A binder for this site on a KH domain-containing protein from the DPANN group must cover hydrophobic side chains that lie among charged ones. The surface combines helices bearing isoleucine, glutamate and lysine with loops and a short strand, where oppositely charged residues are neighbours. A series of nanobody variants was ranked against it, each in comparison with the current lead. The structures and outcomes described here were predicted by a structural model and, although plausible, have not been verified by measurement.

Target sequence: MKYDINLIQQINIFEKVTRTNVKECFFFKEKLTFMVEQGMLEKSLGNNKSHLHKLEKMLQNSFKIIEFSDDLQQFIKNLIAPLRVVSIVEEDGIITIKGPDVKTKGLMIGSKAKNLRETEEIVQKYFSNLKEIKIV

Starting nanobody sequence: EVQLVESGGGLVQPGGSLRLSCAASGFPINLYSMSWVRQAPGKGLEWIGRIGISGIPDYNPSLQSLVTISRDNSKNTLYLQMNSLRAEDTATYYCARRNFFLRGGYDYWGQGTTVTVSS

Structure prediction before any mutation:
């Protein structure tokens, strides 16, 4: 369990710029991902995304800001944004995402289903009843 | 060795004020988010608030008007100021260290300090 000082310094920068606290921090699809509490996304982005633009200049890593949600479907939508979805439905622990076209579905899945498996792994940490995510 | 030791608890009258301390050793407190949590007798844990790495506090909305969280990095100490105390604030008060990279949040806890609000 190595605490990386460079990542901690980036969390410090995030919190100072946005005036919001980080709930969780992890890598997702090779981007440093800051998850904020439910309801805090707009404050974290700032007026006209002013905080986002400032962070883009100050942080060392490519990054993403997401909002936690206690609703499974909304959490998945938040995590995979900005990829467009036609629908997200849940049945017996299986999430089915309908994508709008082949290119978008390919991005959700990734090479050898890497992005899909990574998405499932992160979602399962917060929603233990999730069995599988399917892209259609 | 990581250690958190709370102090400053005791008996206080309703309407009174109290400041709790959490002395940290084995790590610099400004490298972690630190939280205060309490447990009233026979009840579950209630999160009071936190102070982030940057020093920005964030509070349970139901307690926001009653509490202030601060820290002194030179003393490696976290504080909880409580005002206008009521009988329902009787509890054991804990400080805890957040690890952002561990699911489930808190990797070290103090032993707690007990506050009793009684006339």
């Amino acid at each position: 369990m190595k605490y990386d000082i460079n990542l901690i310094q980036q969390i410090n920068i995030f919190e100072k710029v946005t005036r919001t606290n980080v709930k969780e921090c992890f890598f997702f699809k090779e981007k440093l991902t800051f998850m904020v509490e439910q309801g805090m996304l707009e404050k974290s982005l700032g007026n006209n995304k002013s905080h986002l633009h400032k962070l883009e200049k100050m942080l060392q890593n490519s990054f993403k800001i997401i909002e936690f949600s206690d609703d499974l479907q909304q959490f998945i939508k938040n995590l995979i944004a900005p990829l467009r979805v036609v629908s997200i439905v849940e049945e017996d622990g299986i999430i089915t995402i309908k994508g709008p076209d082949v290119k978008t579905k390919g991005l959700m899945i990734g090479s050898k289903a890497k992005n899909l498996r990574e998405t499932e792994e992160i979602v399962q940490k917060y929603f233990s009843n999730l069995k599988e995510i399917k892209i259609v | 060795e990581v250690q958190l030791v709370e102090s400053g608890g005791g008996l206080v009258q309703p309407g009174g004020s109290l400041r709790l301390s959490c002395a940290a050793s084995g790590f610099p407190i400004n490298l972690y988010s630190m939280s205060w949590v309490r447990q009233a007798p026979g009840k579950g844990l209630e999160w009071i608030g936190r102070i982030g790495i940057s020093g920005i506090p964030d509070y349970n909305p139901s307690l926001q008007s009653l509490v202030t969280i601060s820290r002194d990095n030179s003393k490696n100490t976290l504080y909880l100021q409580m005002n206008s105390l009521r009988a329902e604030d009787t509890a054991t008060y804990y400080c805890a260290r957040r690890n952002f990279f561990l699911r489930g949040g808190y990797d070290y806890w103090g032993q707690g300090t007990t506050v009793t609000v009684s006339s």

Relative to the starting nanobody, S54A made the predicted interaction stronger, and this design became the current lead. In CDR2, serine and alanine both lay against the target's helical Glu15 and Lys16, with a backbone hydrogen bond to Glu15. The unchanged contacts did not explain the gain, although removing a hydroxyl may have lowered the cost of excluding water.

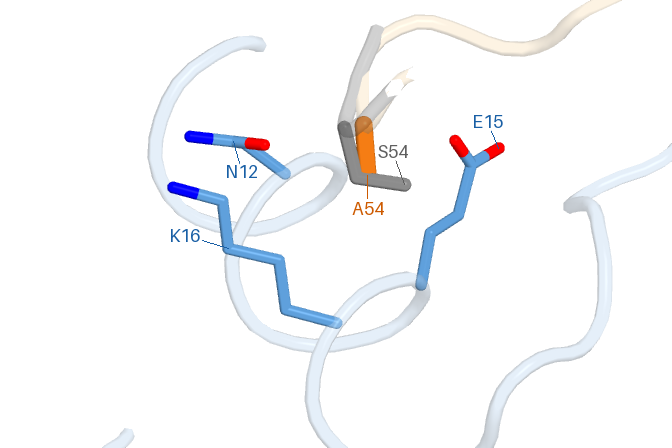
S54A, with the old side chain in gray, the new one in orange, and target residues Asn12, Glu15 and Lys16 in blue. The close-ups each come from a single predicted structure, whose polar contacts are dashed; the text follows the consensus of the predictions, so the two can differ.

With R98K+R103G in CDR3, the new design was predicted to outperform the current lead, and both changes were kept. Lys98 retained the salt bridge to target Glu24, while losing arginine's hydrogen bond to the backbone of target Lys23 and its close approach to that residue's positive charge. Gly103 exchanged contacts with target Lys125 and Tyr126 for a backbone hydrogen bond to Glu24. Either change may have eased repulsion from a target lysine.

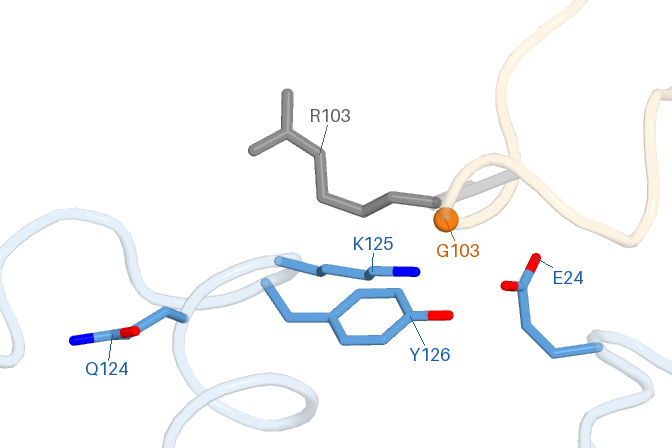
R103G beside target Glu24, Gln124, Lys125 and Tyr126.

Under A54T+I56M, the modelled interface became weaker, and the pair was dropped. Thr54 still touched target Glu15 and Lys16 but lacked the backbone hydrogen bond. Met56, also in CDR2, lay along target Arg19, Thr20 and Asn21, giving up isoleucine's contact with Glu15. A poorer fit around Glu15, from either change, may have outweighed new packing by binder Phe101.

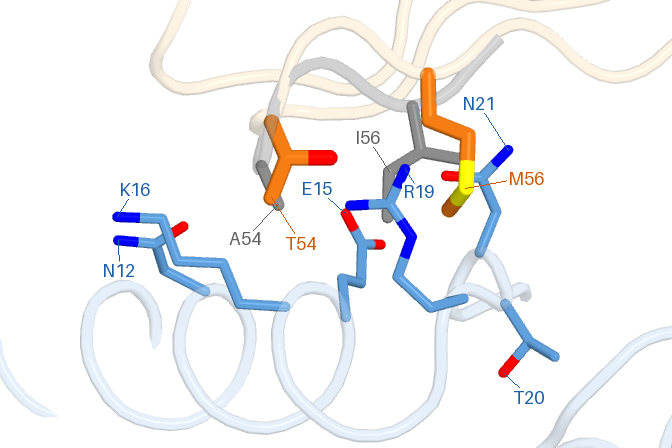
A54T+I56M with target Glu15, Lys16, Arg19, Thr20 and Asn21.

Where L31W+G103A was introduced, predicted affinity climbed, and both changes were carried forward. In CDR1, Leu31 had only grazed the target, whereas Trp31 covered target Ile5 and Ile8 and formed a backbone hydrogen bond to Tyr3. Ala103 traded glycine's bond to target Glu24 for packing against Lys125 and Tyr126. Both plausibly buried more nonpolar surface, but their contributions could not be separated.

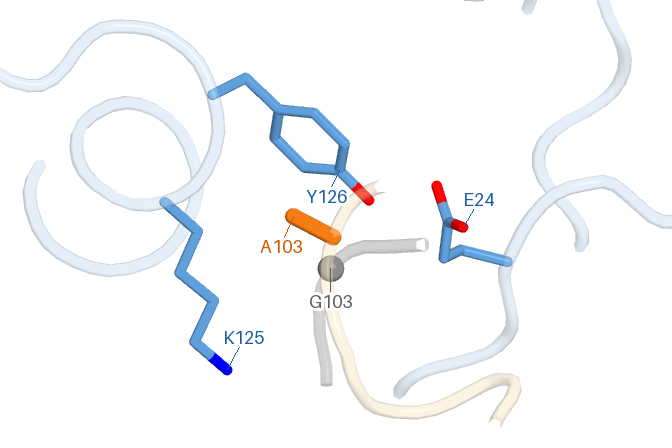
G103A near target Glu24, Lys125 and Tyr126.

Compared with the current lead, L102R weakened the computed interaction and was not retained. Like the leucine at this CDR3 position, arginine only brushed target Glu24, forming no salt bridge, and binder Arg50 lost contact with target Asn21. The new charge may have been poorly compensated, though the contacts offered no clear cause.

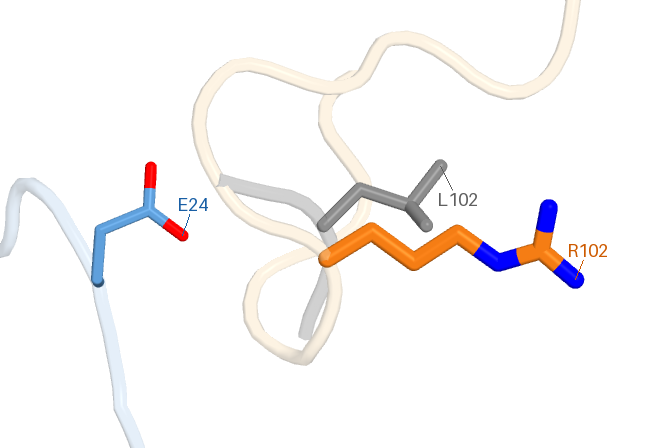
L102R and target Glu24.

Against K98Q+A103V, the current lead was predicted to remain by far the better binder. Gln98 hydrogen-bonded to the backbone of target Lys23, but the salt bridge to Glu24 was gone. Val103 met target Lys125 and Tyr126, as alanine had. Loss of the charge pair was a likely cause, although crowding by the branched valine could also have contributed.

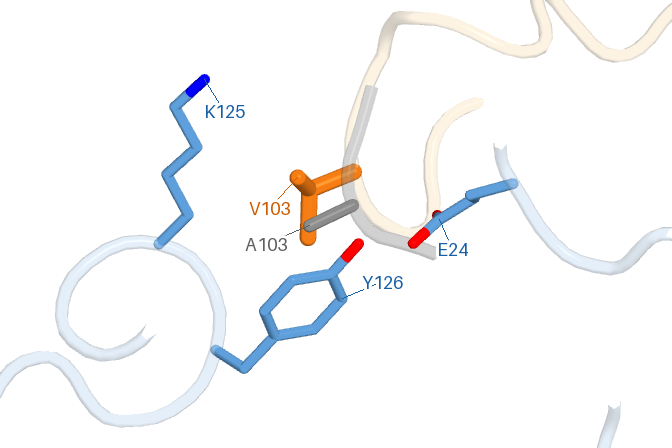
A103V alongside target Glu24, Lys125 and Tyr126.

Under I53Y, the predicted interface became much weaker, and the change was discarded. Ile53 in CDR2 had rested on Ile8, Ile11 and Asn12 of the target helix. Tyrosine lost Ile8, while adding packing against Glu15 and a backbone hydrogen bond to Asn12. This suggested that a compact aliphatic fit to the helix mattered more than extra polar contacts.

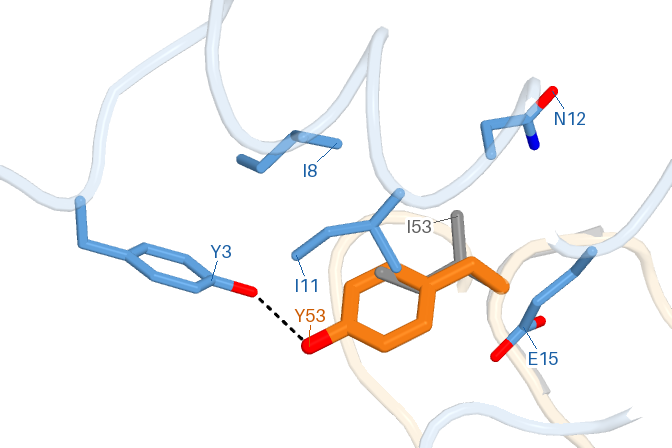
I53Y among target Tyr3, Ile8, Ile11, Asn12 and Glu15.

Where I56Y was made, computed affinity was roughly preserved, and the current lead stood. Tyrosine reproduced isoleucine's packing against target Glu15 and Arg19 and its backbone hydrogen bond to Asn21. This CDR2 position apparently had room for a ring but gained nothing from it.

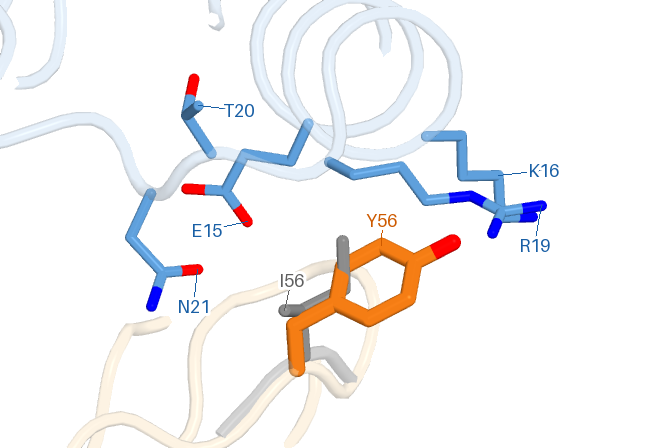
I56Y with target Glu15, Lys16, Arg19, Thr20 and Asn21.

Relative to the current lead, L102P strengthened the modelled interaction and was adopted. Leucine had scarcely reached the target, but proline nestled against its Phe26, Lys125 and Tyr126, and neighbouring binder Ala103 gained a backbone hydrogen bond to target Glu24. Proline's ring restricts the backbone and packs well on aromatic residues, so it may have both shaped CDR3 and filled this patch.

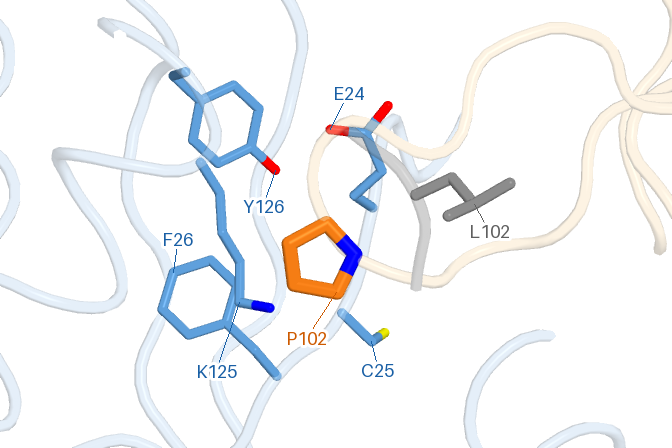
L102P beside target Glu24, Cys25, Phe26, Lys125 and Tyr126.

The design carrying P57G+F100T was expected to bind less well than the current lead and was set aside. Position 57 in CDR2 hardly touched target Asn21 with either residue. In CDR3, Phe100 had contacted target Tyr3, Ile11 and Val22 and shared a main-chain hydrogen bond with Cys25. Threonine kept only Tyr3 of these, and bonded to the backbone of target Met1. Losing the aromatic ring and the bond to the strand offered a plausible explanation, though this pair alone could not establish it.

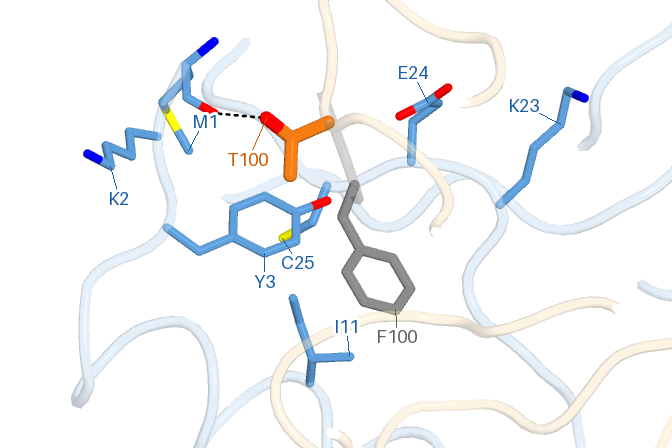
F100T with target residues including Met1, Tyr3, Ile11 and Cys25.

Under A54H, the computed interface became neither clearly stronger nor weaker, so alanine stayed. Histidine kept the contacts with target Glu15 and Lys16 and added packing and a hydrogen bond to Asn12. The new bond may merely have repaid the cost of desolvating a polar ring.

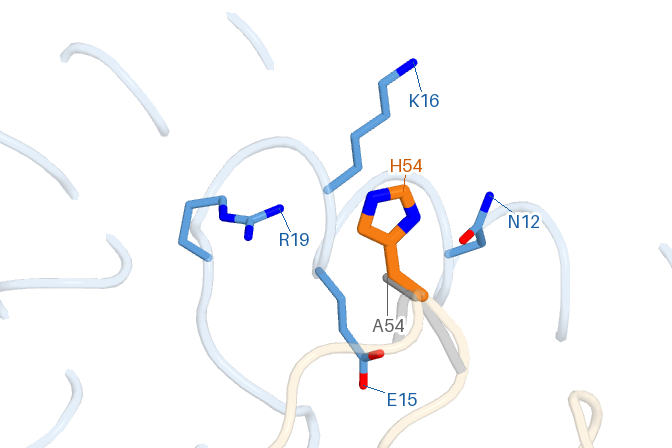
A54H near target Asn12, Glu15, Lys16 and Arg19.

Where P57G was made alone, predicted affinity held about level, and proline was retained. Neither residue made more than glancing contact with target Asn21. This tolerance pointed to F100T as the source of the earlier pair's decline.

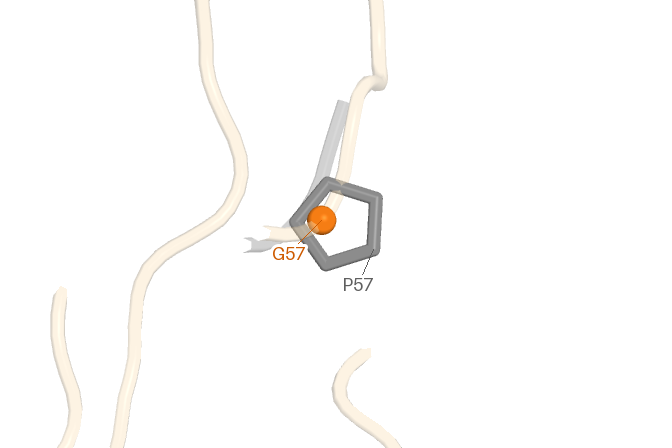
P57G, with no target residue close enough to be drawn.

Compared with the current lead, R50H left the modelled interaction about as strong and was not taken forward. Arg50 in CDR2 had touched target Asn21 and formed a salt bridge with Glu37. Histidine lost the bridge and scarcely reached Asn21, which instead gained a hydrogen bond with binder Asp58. Either the bridge contributed little or the new bond compensated for it.

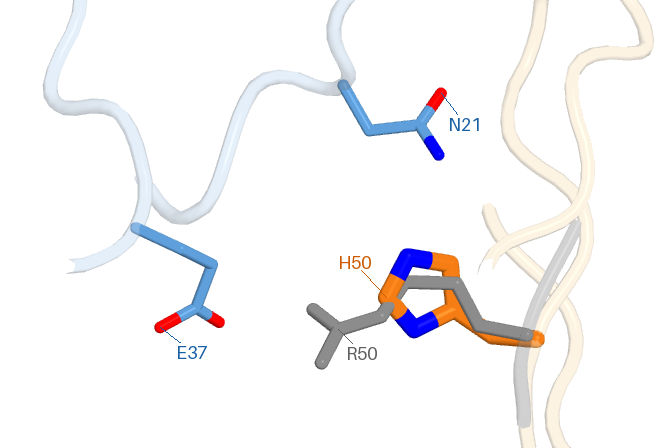
R50H with target Asn21 and Glu37.

Set against A103K, the current lead remained the better predicted binder. Ala103 had fitted against target Lys125 and Tyr126, with backbone hydrogen bonds to Glu24 and Tyr126, whereas lysine found no stable contact. Binder Phe100 also lost its packing on target Val22 and its bond to Cys25. A long cationic side chain near target Lys125 may have displaced the loop.

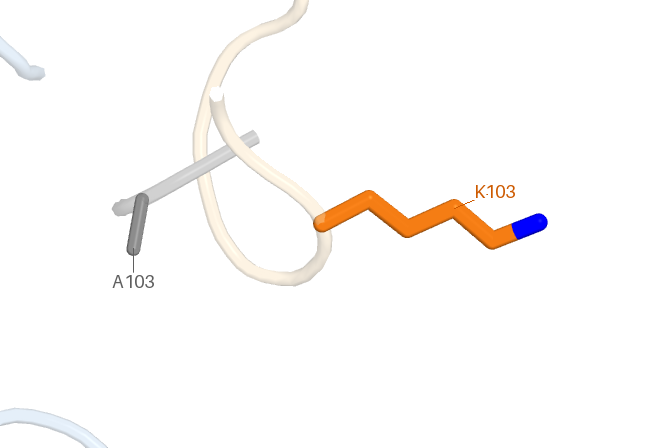
A103K, with the old binder laid onto the new pose and no target residue near enough to be drawn.

Under N99E+A103L, the predicted interface weakened, and neither change was kept. In CDR3, Glu99 lay against target Tyr3, as asparagine had. Leu103 reached target Glu24, Phe26, Ile122 and Lys125 but lost alanine's backbone hydrogen bonds, and the bond between binder Phe100 and target Cys25 also disappeared. Leucine's bulk may have disturbed the loop's alignment with the strand, although a penalty from the new charge could not be excluded.

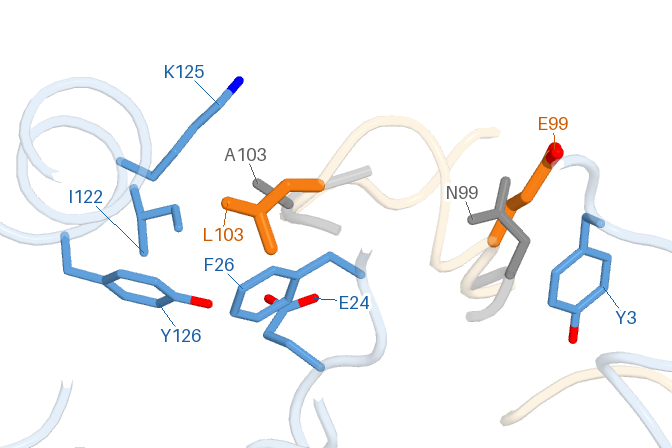
N99E+A103L, with the old binder laid onto the new pose, beside target Tyr3, Glu24, Phe26, Ile122, Lys125 and Tyr126.

The best design overall differed from the start by L31W+S54A+R98K+L102P+R103A. It was predicted to bind far better than the starting nanobody, and its interface was modelled with confidence.

Final nanobody sequence: EVQLVESGGGLVQPGGSLRLSCAASGFPINWYSMSWVRQAPGKGLEWIGRIGIAGIPDYNPSLQSLVTISRDNSKNTLYLQMNSLRAEDTATYYCARKNFFPAGGYDYWGQGTTVTVSS

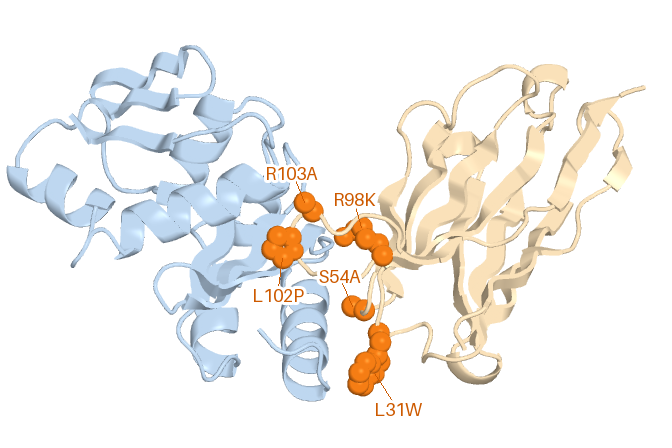
The whole final complex, with the target in pale blue, the binder in pale orange, and side chains that differ from the start as orange spheres.

Taken together, the predictions favoured a binder that covered the target's helical isoleucines with hydrophobic side chains: aliphatic Ile53, aromatic Phe100 and probably Trp31, which was tested only in a pair. They also favoured a CDR3 hydrogen-bonded through its backbone to the target strand, with Pro102 against target Phe26 and Tyr126. A lysine at binder position 98 facing target Glu24 and a small residue at 103 appeared preferable, although most of that evidence came from paired changes. In CDR2, alanine or histidine suited position 54, while positions 50, 56 and 57 tolerated the single changes tried. The predictions argued against tyrosine at 53, threonine at 100 and positive charge at 102 or 103 and, less certainly, against removing the charge at 98 or adding bulk at 103.